The target is a eukaryotic HIT domain-containing protein.

Target sequence: MENLSLCRRFDKILSKEINATIVYEDDKALAFRDIEPQAPVHVILIPKQRDGLTRLANAEKRHRDILGHLLYVAKKIGEQEKLQEGYRVVINDGPKGCQSTYHLHLHIMGGRQMKWPPG

Starting nanobody, numbered sequentially along the chain: QVQLQESGGGLVQPGGSLRLSCAASGSVSDFLFAGWYRQAPGKQREPVAISLVGGSTLYAEPVKGRFTISRDNAQNKVYLQMNSLKPEDTAVYYCWLLEDLGSPDSWGQGTQVTVSS

Predicted complex (target, then binder):
Amino acid sequence: MENLSLCRRFDKILSKEINATIVYEDDKALAFRDIEPQAPVHVILIPKQRDGLTRLANAEKRHRDILGHLLYVAKKIGEQEKLQEGYRVVINDGPKGCQSTYHLHLHIMGGRQMKWPPG
Amino acid sequence: QVQLQESGGGLVQPGGSLRLSCAASGSVSDFLFAGWYRQAPGKQREPVAISLVGGSTLYAEPVKGRFTISRDNAQNKVYLQMNSLKPEDTAVYYCWLLEDLGSPDSWGQGTQVTVSS
Repeated sequence: MENLSLCRRFDKILSKEINATIVYEDDKALAFRDIEPQAPVHVILIPKQRDGLTRLANAEKRHRDILGHLLYVAKKIGEQEKLQEGYRVVINDGPKGCQSTYHLHLHIMGGRQMKWPPG
Repeated sequence: QVQLQESGGGLVQPGGSLRLSCAASGSVSDFLFAGWYRQAPGKQREPVAISLVGGSTLYAEPVKGRFTISRDNAQNKVYLQMNSLKPEDTAVYYCWLLEDLGSPDSWGQGTQVTVSS
């Protein structure tokens, strides 16, 4: 019930009045397409509960399972989005990392040649 | 418990502009979503504009191109710039914050916007 309620909450926020696309969801994580994409594939992946994960730098040992899960989901999104030739996963941390919203989120970006160096 | 206070509502002529402001008692940058909803008489409260993680912004179709949501982390406020206002934009506008998908919503008391000749 709680997990279903969380899923329906996000759907209600986005699906009726606001055009966004959910690309992955499970009991712990949600991913949706960025509306202002910086690559042909640009997906935002979040944990459903913040649980003190305002930024990567605030992660504790107890967060290893959710962080591992998020990286595994990023891999599944890469498969679903047909990024067999590669993609980039980015976590912005803090002001110099250009983080403006302090809820941990991963960017999955691909569908083009990613530039080197990354920044 | 976050307290929200809207301001900037009022009476304006069609084609005019208003800027709504929402002051929060907590840090706005700590919330997964920040946004504005509105409720016209006899209608359900509906989302107008939502600021998501990563800087993306979402708008209801009737307001696209006319309304702009923004955050000011330094002043701890959320704004709604409303341009080219129409009579159908008349409603009570509510500031809304959501910490994460498992948390209860936080709502302001609302500010009236009336668009009339």

Every structure and outcome here comes from computer prediction, with nothing measured in the lab.

## Mutant 1: CDR2 and CDR3

In the starting nanobody, our first parent, L58 rests against the target's I18 and A20, and D105 forms a salt bridge with target R9. With L58I/D105E, predicted binding is unchanged, so the parent stays. I58 touches target I18 and I35, while E105 keeps the bridge. Both substitutions preserve the side chain's character, which probably explains the tie.

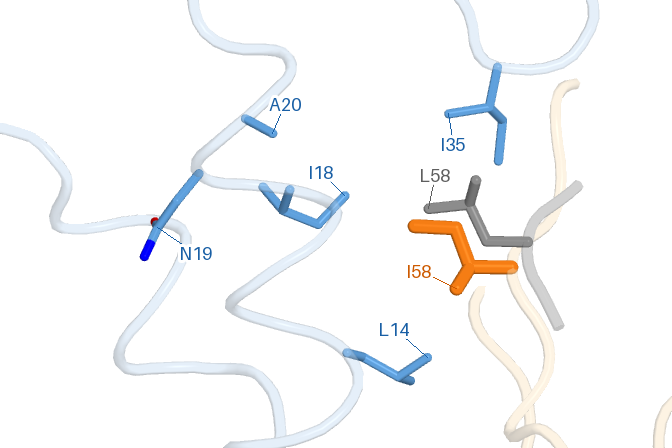
L58I near target I18, A20 and I35, with the old side chain gray, the new one orange and target residues blue. Here and below, any dashes link polar atoms that lie close in one sampled model; some don't hold up in repeat predictions, and the text doesn't count them.

## Mutant 2: CDR1 and CDR2

L32F/V53I enlarges two hydrophobic residues: L32 contacts target I46 and H103, and V53 meets target T101 and H105. The mutant ranks about level and is not kept. F32 retains the leucine's partners, and I53 lies against target I46, T101 and H103. The extra bulk seems tolerated but unrewarded.

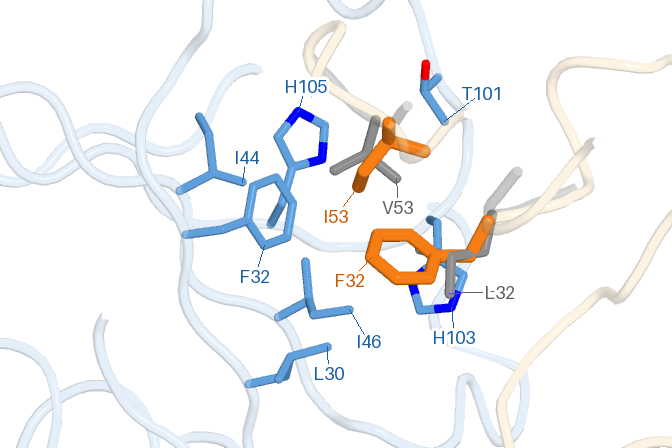
L32F/V53I beside target I46, T101, H103 and H105.

## Mutant 3: CDR3

S103D/D105P changes two partners of target R9, which hydrogen-bonds to the backbone of S103 and pairs with the charge of D105. The calculation strongly disfavors it and yields no reliable pose. Unlike the earlier glutamate, proline cannot keep the salt bridge and may distort the loop, though S103D could contribute.

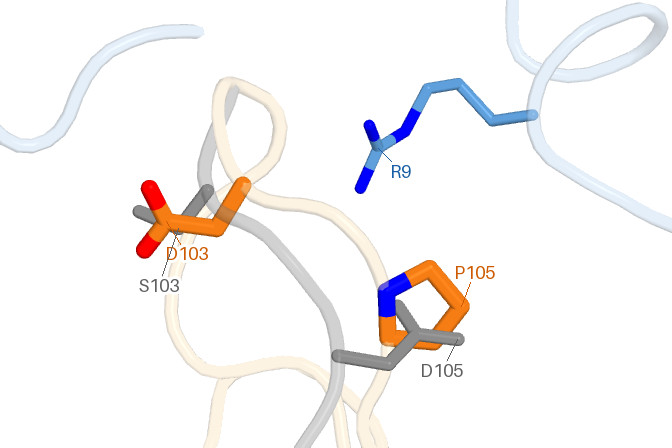
S103D/D105P next to target R9.

## Mutant 4: CDR2 and CDR3

L58V/Y59N/L101Y alters L58, on target I18 and A20; Y59, which grazes target E17 and I18; and L101, which touches target F10 and makes backbone hydrogen bonds with target R9 and K48. It ranks lower, and its placement is uncertain. Tyrosine may be too bulky at 101, but the substitutions cannot be separated.

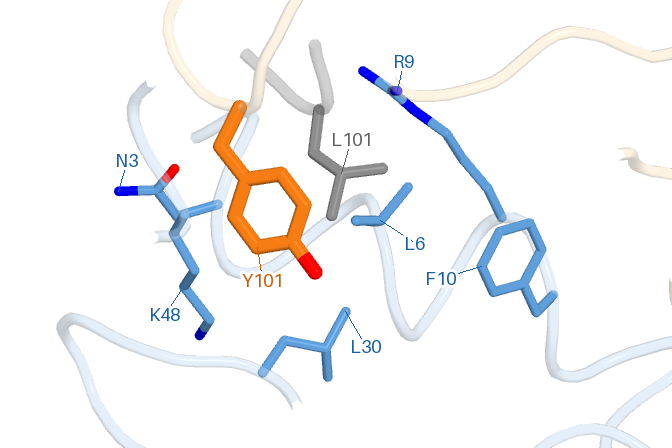
L101Y among target R9, F10, L30 and K48.

## Mutant 5: CDR1

The backbones of S29 and D30 hydrogen-bond to target Y102 and R50 respectively, while F33 sits on target F10 and I13. S29T/D30E/F33H is expected to reduce affinity sharply, and no dependable complex emerges. The first two substitutions are conservative, so suspicion falls on putting polar histidine against a hydrophobic patch.

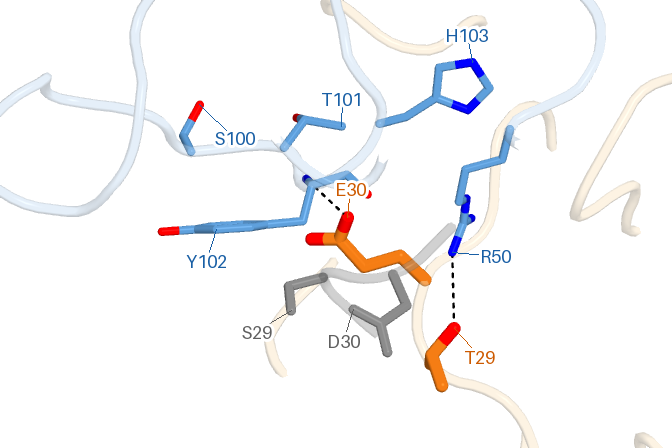
S29T and D30E near target R50 and Y102.

## Mutant 6: CDR1

D30N/F33Q revisits D30, bonded through its backbone to target R50, and F33, on target F10 and I13. This pair badly underperforms in silico, with no trustworthy pose. Asparagine can offer the same backbone bond, making the lost phenyl ring the likelier cause.

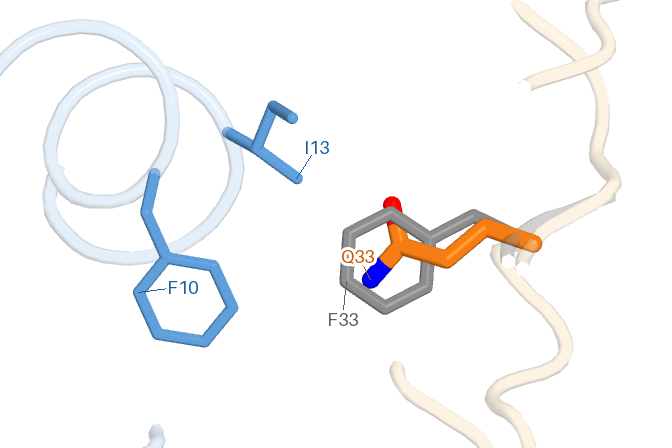
F33Q overlaid on the parent's pose, by target F10 and I13.

## Mutant 7: CDR1 and CDR2

F33Y/V53Y/L58K replaces the nonpolar residues touching target F10 and I13, T101 and H105, and I18 and A20, respectively. Predicted binding is greatly reduced, and the nanobody cannot be placed with confidence. Added hydroxyls, bulk or charge could each upset the packing.

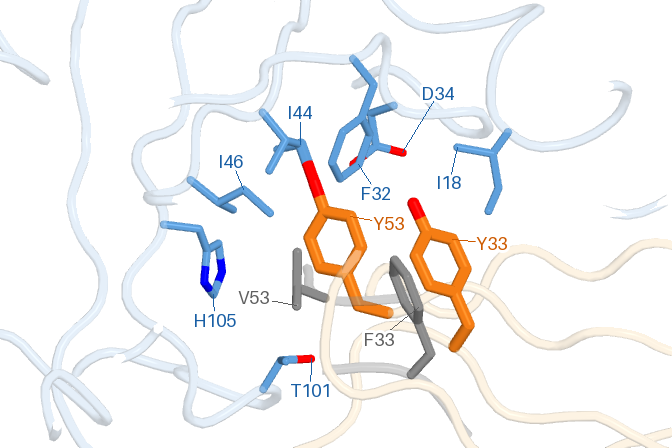
F33Y and V53Y with target F32, I46, T101 and H105.

## Mutant 8: CDR2

I50P/G54R changes two residues at the fringe of contact: I50 brushes target I13, and G54 skims target T101 and H105. It ranks far lower and lacks a credible pose. Those faint contacts explain little; proline may disrupt the nanobody's strand, or arginine may fit poorly.

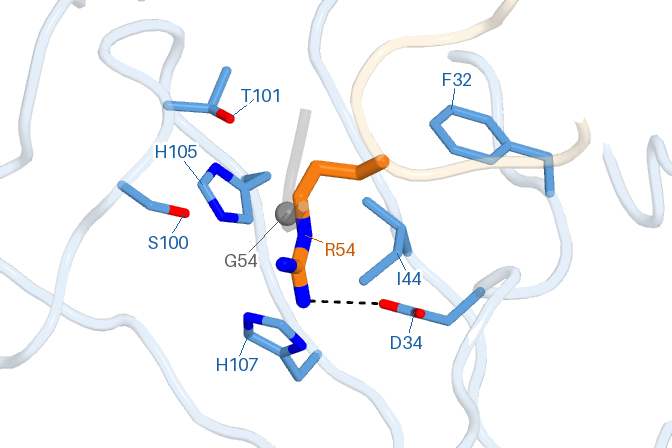
G54R near target F32, T101 and H105.

## Mutant 9: CDR2 and CDR3

G54W/S56F/W96D alters G54, just within reach of target T101 and H105; S56, hydrogen-bonded to target D34; and W96, resting on target I13. It outperforms the parent in silico and takes its place.

The pose shifts. W54 nestles among target F32, I44, I46, T101, H103 and H105, hydrogen-bonding to H105, and F56 covers target L6, T21, I22 and F32. D96 only grazes target R9, and the nanobody's S29 loses its backbone bond. The new aromatic packing plausibly outweighs these losses, though no substitution is tested alone.

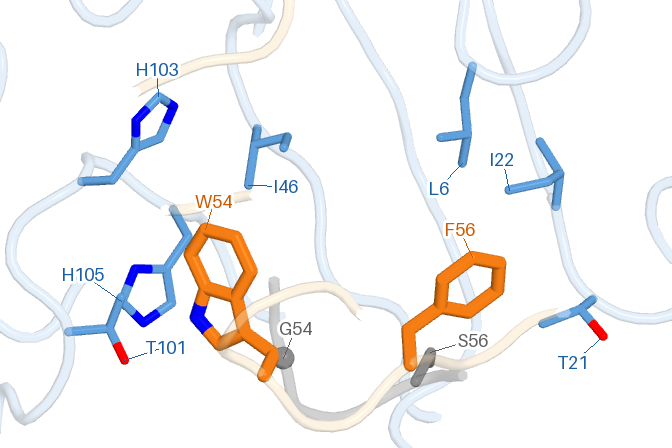
G54W and S56F near target T21, I46 and H105, with the parent overlaid on the mutant's pose.

## Mutant 10: CDR2 and CDR3

In the new parent, F56 covers target L6, T21, I22 and F32, L58 meets target L14, E17 and I18, and G102 lies loosely near target K48 and Q49. F56W/L58F/G102E is expected to enhance affinity and is carried forward.

W56 contacts target T21, R33 and I35 and hydrogen-bonds to the R33 backbone, something phenylalanine's ring cannot do. F58 spans target E17, I18 and T21, and E102 leans on target K48 and Q49. Broader packing and the new bond may both help.

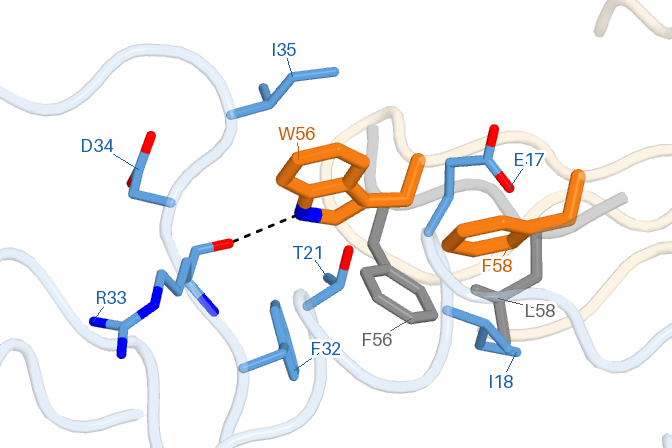
F56W and L58F with target E17, I18, T21, R33 and I35.

## Mutant 11: CDR1 and CDR2

S29E/F58R replaces S29, now without a stable partner, and F58, which lies across target E17, I18 and T21. The calculation disfavors it by a wide margin. E29 finds no steady contact either. R58 still touches target E17 and I18 and hydrogen-bonds to T21, but the nanobody's W56 loses its packing against target R33. As the earlier lysine also suggested, a charged side chain may suit position 58 poorly.

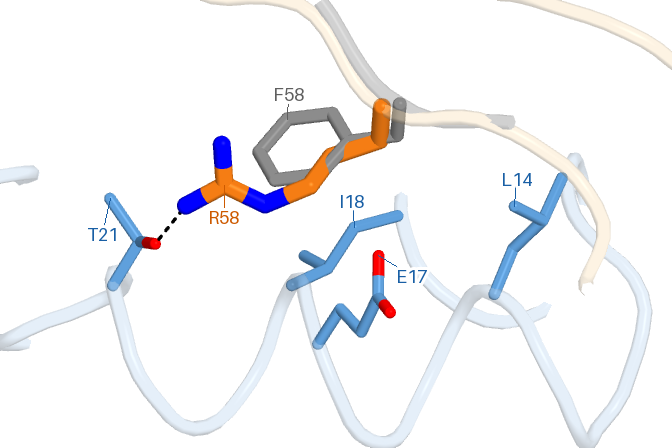
F58R beside target L14, E17, I18 and T21.

## Mutant 12: CDR2

V53 has no consistent contact in this parent, while W54 fills the space around target F32, I44, I46, T101 and H105. With V53L/W54A, predicted binding is reduced. L53 reaches target F32 and T101, but A54 offers only a backbone hydrogen bond to T101. The leucine apparently cannot make up for the missing indole.

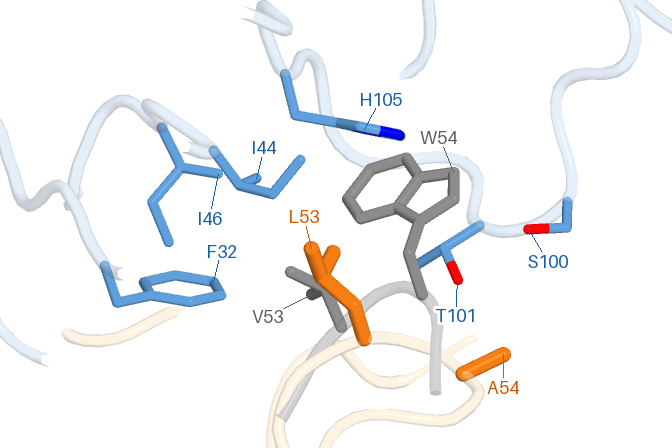
V53L/W54A near target F32, T101 and H105, with the parent overlaid on the mutant's pose.

## Mutant 13: CDR1 and CDR3

D30Q/D96W changes D30, hydrogen-bonded to target R50 and Y102, and D96, which skims target R9. It ranks higher and becomes the parent.

Q30 keeps only the backbone bond to R50. The restored W96 settles on target F10, and the nanobody's I50 and L52 gain target L14 and F32, respectively. Covering more hydrophobic surface is the likely benefit, which suggests mutant 9 succeeded despite W96D.

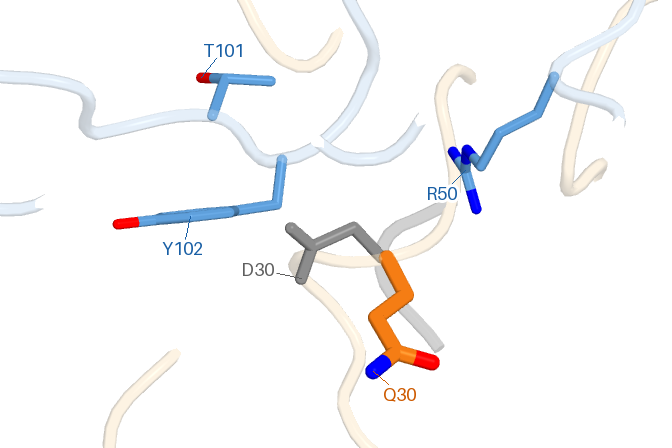
D30Q near target R50, T101 and Y102.

## Mutant 14: CDR1 and CDR2

F33I/W54I swaps two aromatics for isoleucine: F33, now on target L6 and F10, and W54, in the pocket around target F32, I46 and H105. A large drop in affinity is predicted. I33 retains only L6, and I54 scarcely reaches target S100, T101 and H105. Hydrophobicity alone seems insufficient without the size and shape of the rings.

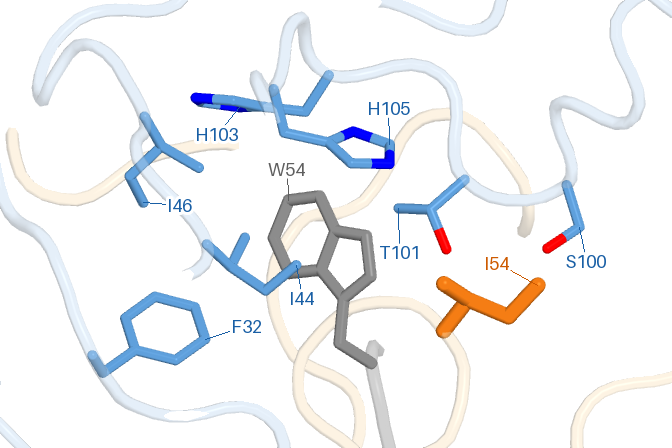
W54I among target F32, I46, T101 and H105.

## Mutant 15: CDR2 and CDR3

I50 touches target L14, while L101 contacts target L6 and K48 and shares a backbone hydrogen bond with K48. I50Y/L101Y ranks far below the parent, with no convincing pose. Crowding is plausible at either site, and mutant 4 also cast doubt on tyrosine at 101.

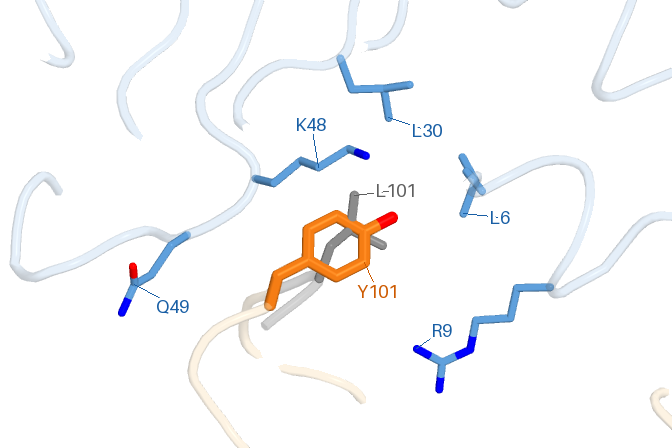
L101Y overlaid on the parent's pose, near target L6, L30 and K48.

## Mutant 16: CDR1 and CDR2

L32P/F33N/I50M replaces L32 on target H103, F33 on target L6 and F10, and I50 on target L14. It underperforms severely in silico, leaving the binding mode unresolved. Proline may bend CDR1, and asparagine removes the ring from a hydrophobic patch.

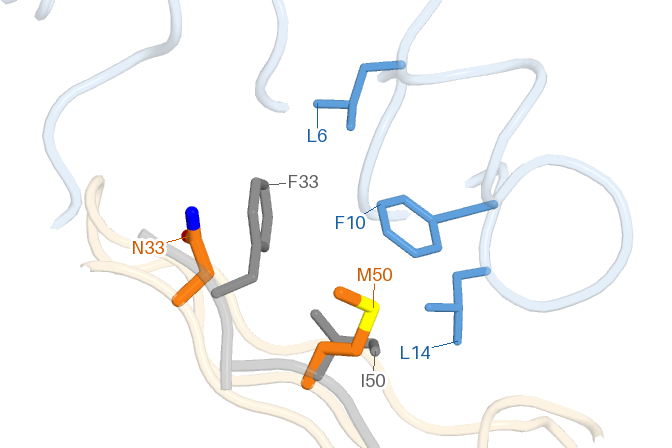
F33N and I50M overlaid on the parent's pose, by target L6, F10 and L14.

## What the predictions favor

Mutant 13 is the best design overall, ranking far above the start with a confidently modelled interface. Its net substitutions are D30Q/G54W/S56W/L58F/G102E.

Final sequence: QVQLQESGGGLVQPGGSLRLSCAASGSVSQFLFAGWYRQAPGKQREPVAISLVWGWTFYAEPVKGRFTISRDNAQNKVYLQMNSLKPEDTAVYYCWLLEDLESPDSWGQGTQVTVSS

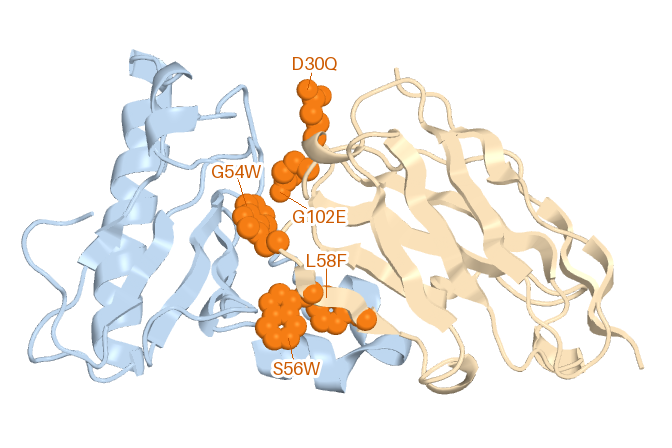
The final complex, with the target pale blue, the nanobody pale orange and side chains that differ from the start as orange spheres.

The predictions favor large aromatics in CDR2: W54 in the pocket lined by target F32, I44, I46 and H105, W56 against target T21, R33 and I35, and F58 over target L14, E17 and I18. They also favor keeping the nanobody's F33 and W96 on target F10, and its aliphatic I50 and L101 on target L14 and L6, respectively.

Polar contacts complete the modelled interface. The nanobody's E99 and D105 form salt bridges with target R50 and R9, its K64 pairs with target E17, and its Q30 and L101 use their backbones to bind target R50 and K48.

The calculations argue against replacing F33, shrinking W54, or placing a positive charge at 58, tyrosine at 101 or proline at 32, 50 or 105. Each was tested alongside other substitutions, so these warnings are inferences, best supported where the pattern repeats, as it does at F33.